# Designing a minibinder for an anti-sigma F factor antagonist

The target is the anti-sigma F factor antagonist from Alicyclobacillaceae.

Target sequence: MPVNSRYENGVLVISLQGELDHHAVEKIRDDIEAQLAKTDYQGLVMSFRNIEFMDSSGLGLILGRFRSISQHGGQMALCEVGPSLKKLFEMSGLLKVLPLYEAEDLAVKAVKGA

Starting binder: SARELARRELPEEDRDGFLFNLEFLDREVARVAARSPGASPERVEDARAEGLEDIQFVFGVSAPVAERIFDALN

All structures and binding outcomes here are predictions drawn from a modeled interface, and none is measured.

## Polar and nonpolar contacts of helices 2 and 3

Binder E28, in helix 2, hydrogen-bonds to target S56 and rests against S57. Compared with the parent, meaning the best design so far, does the E28->M candidate have improved binding?

No, predicted binding declines sharply. No reliable bound arrangement emerges, perhaps because methionine cannot replace a carboxylate's hydrogen bonding beside these serines.

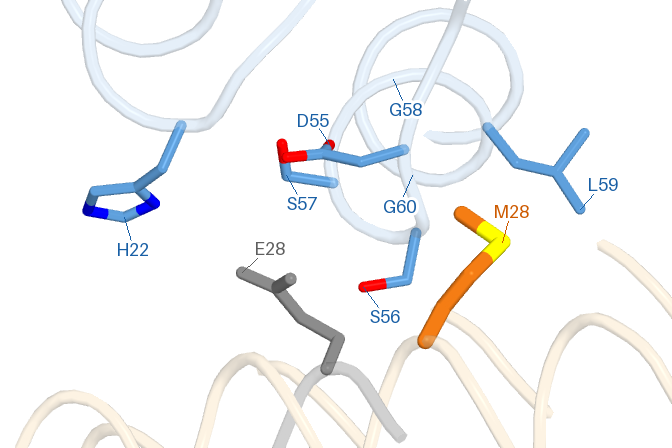
E28->M laid onto the parent's pose near target S56 and S57, with the old side chain gray, the new one orange and target residues blue. The close-ups each come from a single predicted structure, whose polar contacts are dashed; the discussion ignores those that don't recur across predictions.

Binder F20, in helix 2, nestles against target L88, M91 and S92. Is the binder with F20->H weaker or stronger?

Weaker, by prediction. Of those partners, histidine keeps only S92, and binder F24 also loses target L88. A smaller, more polar ring probably suits this hydrophobic patch poorly.

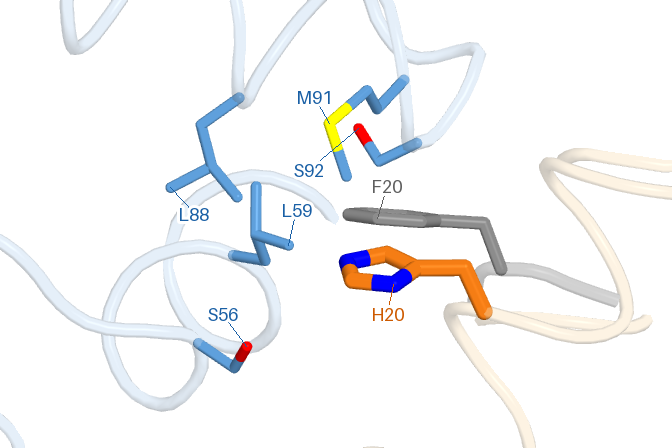
F20->H beside target L88, M91 and S92.

Binder V58, in helix 3, touches target F66. Is binding impaired by V58->L?

Yes, modeled binding is impaired. Leucine meets target L63 and V97 instead, while binder F57 loses target S70. The longer side chain may shift how this helix sits.

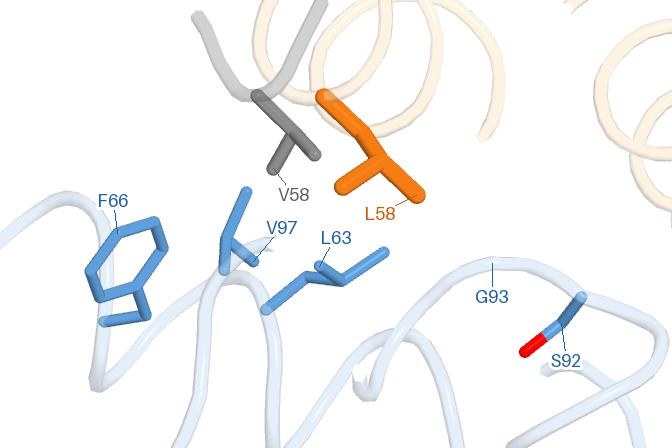
V58->L among target L63, F66 and V97.

Binder F59, in helix 3, only grazes target S92. Does F59->N raise binding?

It doesn't; it greatly lowers predicted binding, and the candidate's placement becomes uncertain. So faint a contact cannot explain this, but the ring may support the binder's own fold.

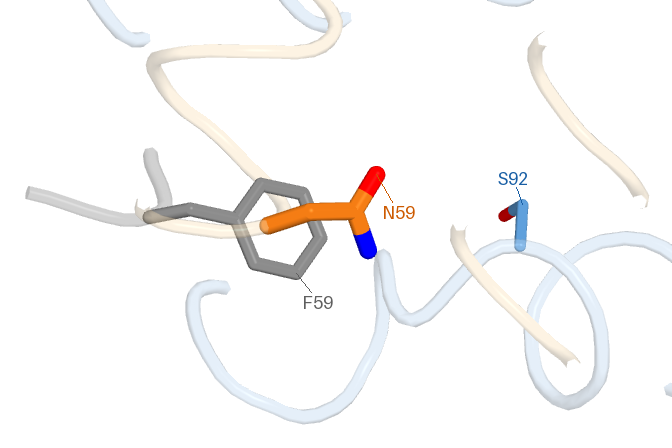
F59->N near target S92.

## Helix 2 and the adjoining loop

Binder R27, in helix 2, lightly brushes target S56. Does the R27->Q candidate improve on the parent's binding?

No, predicted binding is on a par, and the parent stays. Glutamine brushes the same serine, and a salt bridge appears between binder R35 and target E26. The charge at position 27 seems dispensable in this parent.

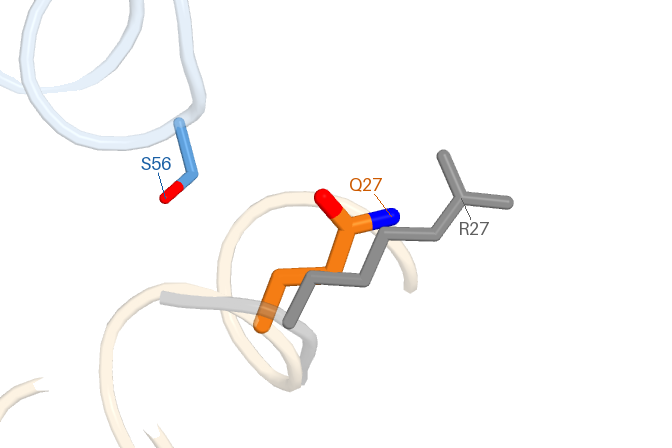
R27->Q near target S56.

Binder E28 offers its carboxylate to target S56 and lies against S57. Weaker or stronger: the binder with E28->Q?

Weaker, in the model. Glutamine holds no lasting target contact, and binder F24 loses target L88, although binder R31 gains a hydrogen bond to target S57. Since glutamine is about glutamate's size, the carboxylate itself probably matters.

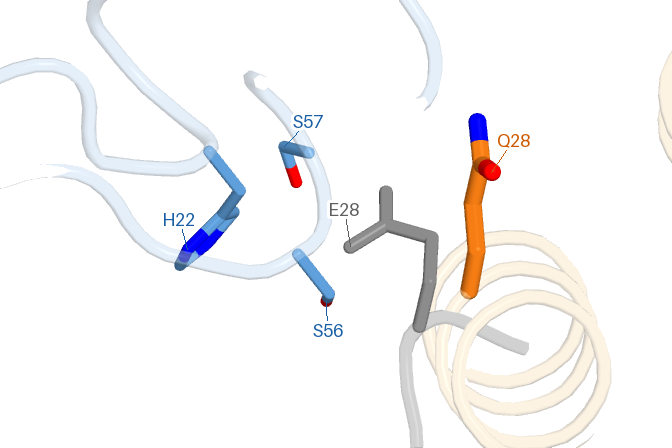
E28->Q beside target H22, S56 and S57.

Binder D14, in helix 2, forms a salt bridge with target K96. Is binding impaired by D14->A?

Yes, it is predicted to be. Alanine makes no persistent target contact, and the hydrogen bond from binder E28 to target S56 also disappears. Losing the charge pair is the likeliest cause.

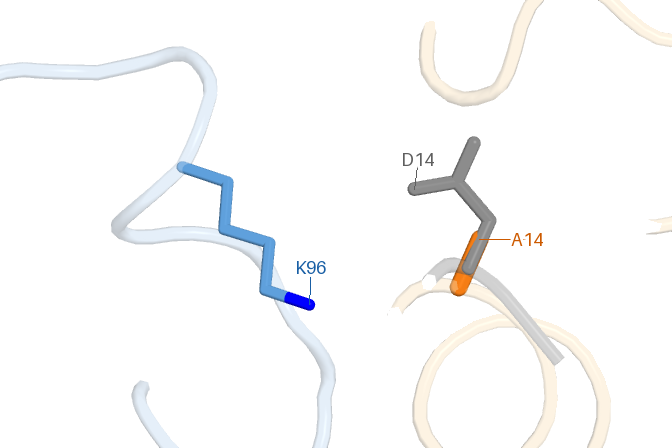
D14->A near target K96.

Binder G17, in helix 2, sits just within reach of target M91, S92 and G93. Does G17->S raise binding?

It doesn't; computed binding is flat, and the edit is not kept. Serine hydrogen-bonds to the backbone of target M91 and presses against S92. The cost of stripping water from its hydroxyl may cancel the gain.

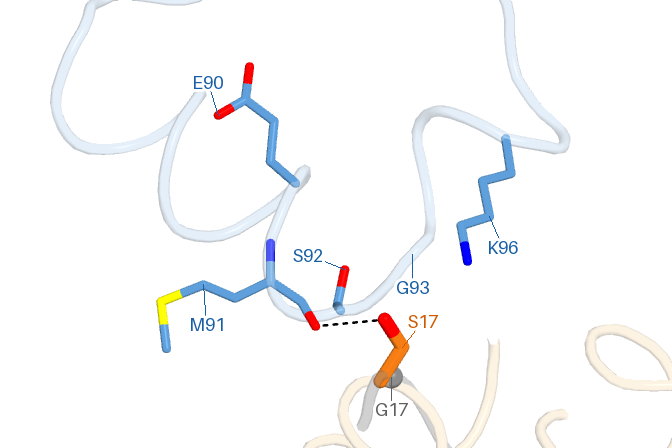
G17->S beside target M91, S92 and G93.

Binder R35, in a loop, has only marginal contact with target E26. Relative to the parent, does R35->E improve binding?

Yes, predicted binding improves, and this candidate becomes the parent. The new glutamate lies near target E26, where like charges should repel, so the contacts do not explain the gain.

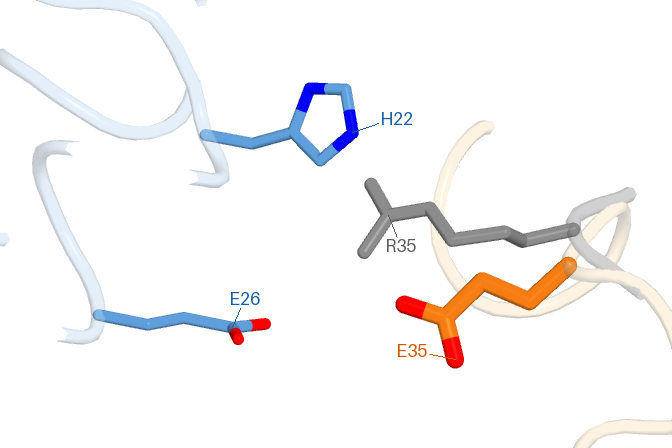
R35->E near target H22 and E26.

In this parent, binder E28 hydrogen-bonds to target S56 and the backbone of S57. Is the binder with E28->D weaker or stronger?

Weaker, as modeled. Aspartate still touches target S57 but loses the hydrogen bonds, and binder D54 loses its bond to the backbone of target G64. The charge is unchanged, so shorter reach is the likely problem.

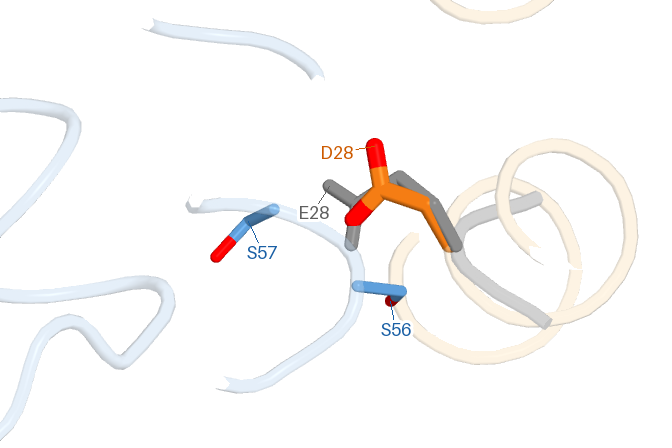
E28->D beside target S56 and S57.

Binder F24, in helix 2, lies against target S56, L59 and L88. Is binding impaired by F24->R?

Not at all; predicted binding is enhanced, and the edit joins R35->E in the parent. Arginine retains target S56 and L59 but not L88. Binder F20 gains target L59 and binder V58 gains target V97, while binder E28 loses its serine contacts. Arginine's hydrocarbon stem and polar tip may suit this mixed surface, or the gain may come from the shifted packing.

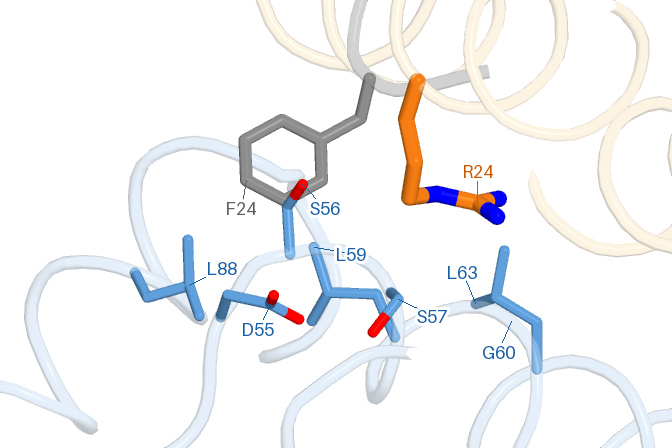
F24->R among target D55, S56, L59 and L88.

Binder R24 now spans target S56 and L59. Does R24->K raise binding?

It doesn't; it lowers computed binding steeply. Lysine keeps target S56 but loses L59. Positive charge alone seems insufficient, and arginine's length and flat guanidinium group may provide the fit.

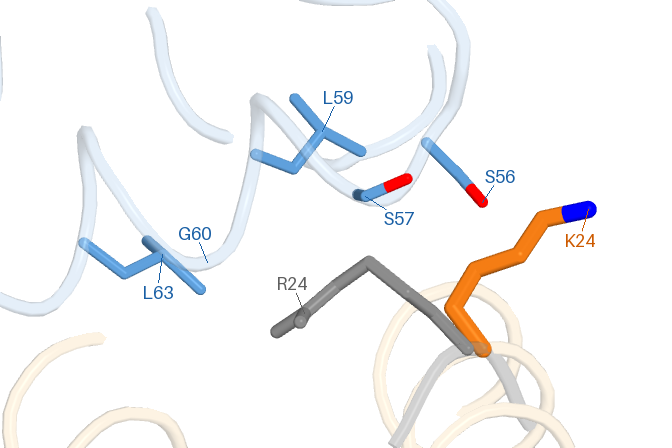
R24->K beside target S56 and L59.

## Helix 3 and the surface facing it

Binder F57 covers target F66, R67 and S70. Does the F57->I candidate bind better than the parent?

No, predicted binding declines sharply. Isoleucine keeps target F66 and R67 but misses S70, while binder E53 and D54 settle against target R67. A short, branched side chain probably cannot cover the same surface as the ring.

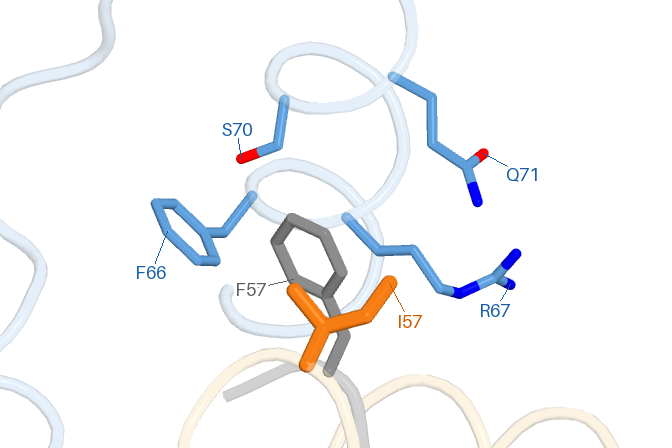
F57->I beside target F66, R67 and S70.

Binder F59 still only skims target S92. Weaker or stronger: the binder with F59->L?

Much weaker, by prediction. Leucine skims target S92 and G93, and binder V58 loses target V97. Hydrophobicity alone seems inadequate; the ring may hold neighboring residues in position.

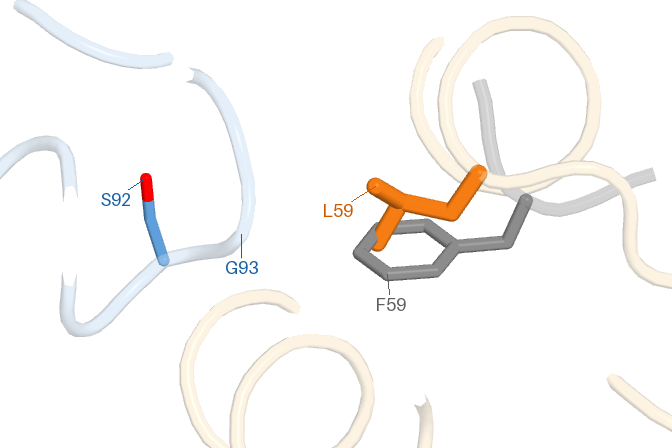
F59->L near target S92 and G93.

The ring of binder F57 rests on target F66, R67 and S70. Is binding impaired by F57->M?

Yes, modeled binding is impaired. Methionine also misses target S70, and binder V58 leaves target F66, although binder V58 and F59 gain target K96. Flexibility may make methionine less costly than isoleucine without letting it replace the ring.

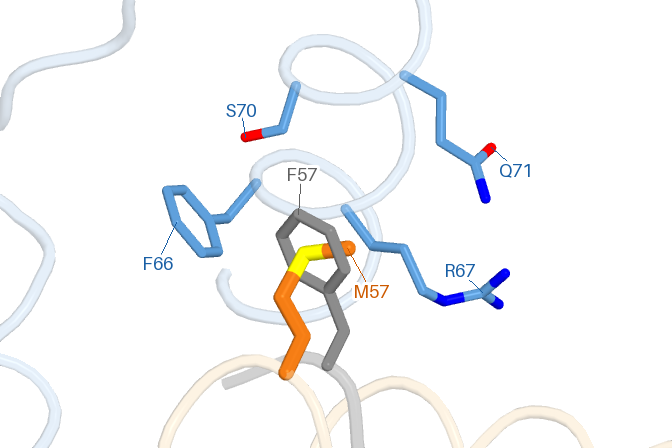
F57->M beside target F66, R67 and S70.

Binder F59 makes glancing contact with target S92. Does F59->M raise binding?

It doesn't; it lowers predicted binding, though less than leucine does. Methionine leans on target G93, but binder V58 again loses target V97. It may fill the ring's space only in part.

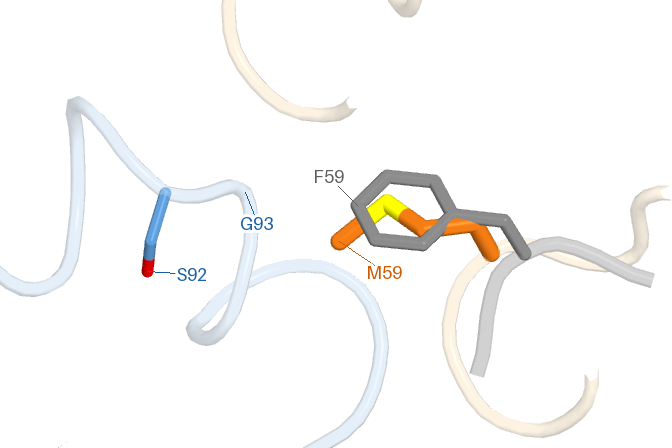
F59->M near target S92 and G93.

The edit F59->E puts a charge in place of the binder ring that borders target S92. Does binding improve over the parent?

No, computed binding falls greatly, and no dependable bound position is found. If this side chain supports the binder's hydrophobic core, a carboxylate would be poorly tolerated.

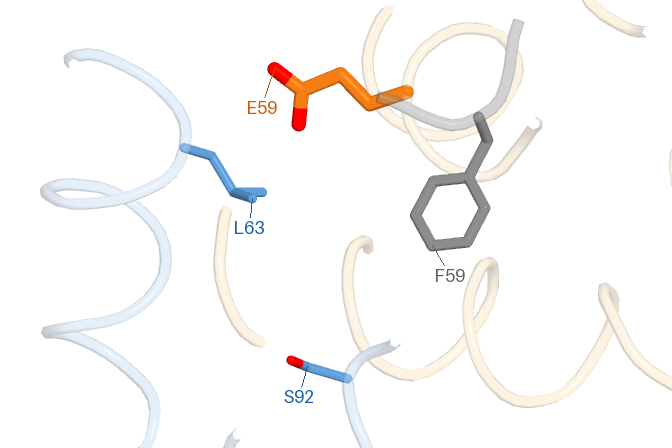
F59->E laid onto the parent's pose near target L63 and S92.

Binder E53 forms a salt bridge with target R67. Is the binder with E53->Q weaker or stronger?

Neither, by prediction, so the parent stays. Glutamine hydrogen-bonds to target R67, which apparently serves about as well as the charge pair.

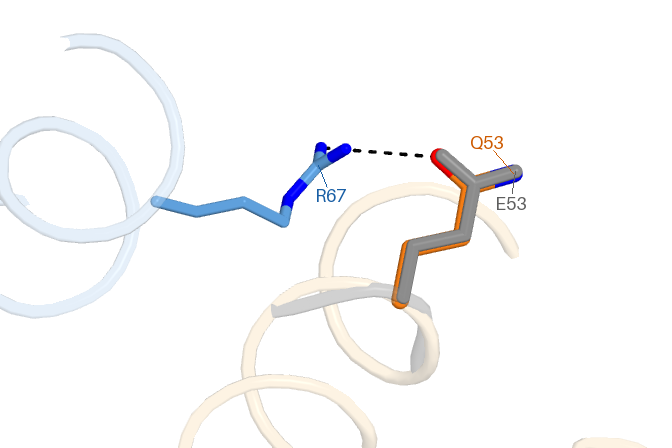
E53->Q beside target R67.

## The whole interface

The best design carries R35->E/F24->R. It is predicted to bind far better than the starting binder, and its interface is modeled with confidence.

Final binder: SARELARRELPEEDRDGFLFNLERLDREVARVAAESPGASPERVEDARAEGLEDIQFVFGVSAPVAERIFDALN

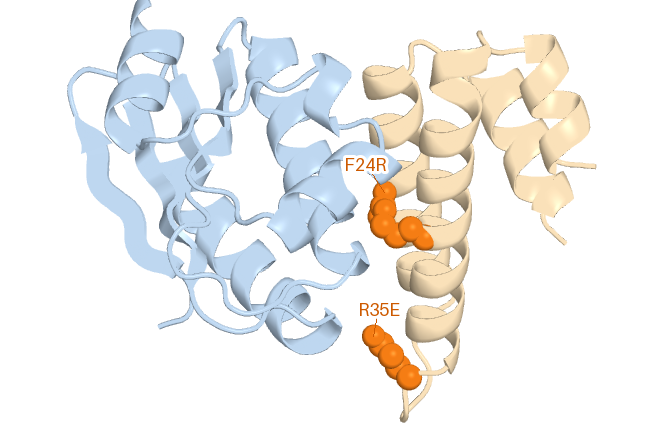
The final complex, with the target pale blue, the binder pale orange and the side chains from R35->E/F24->R as orange spheres.

On binder helix 2, the predictions favor an acid at 14 to pair with target K96, phenylalanine at 20 against target L59, L88, M91 and S92, and arginine at 24 across target S56 and L59. Glutamate is preferred at binder position 28, although its alternatives are tested only alongside F24, before its serine contacts are lost. In the binder's loop, glutamate is favored over arginine at 35 for no evident structural reason.

On binder helix 3, they favor phenylalanine at 57 over target F66, R67 and S70, a compact valine at 58 against target F66 and V97, and phenylalanine at 59 despite its scant target contact. Binder N21 bonds to the backbone of target S92 and binder D54 pairs with target R67, but neither is tested by an edit.

Modeled binding tolerates G17->S, R27->Q and E53->Q. The predictions argue against removing the binder's charge at 14, treating lysine as a stand-in for arginine at 24, enlarging 58 to leucine, or trading the phenylalanines at 20, 57 and 59 for smaller or more polar side chains.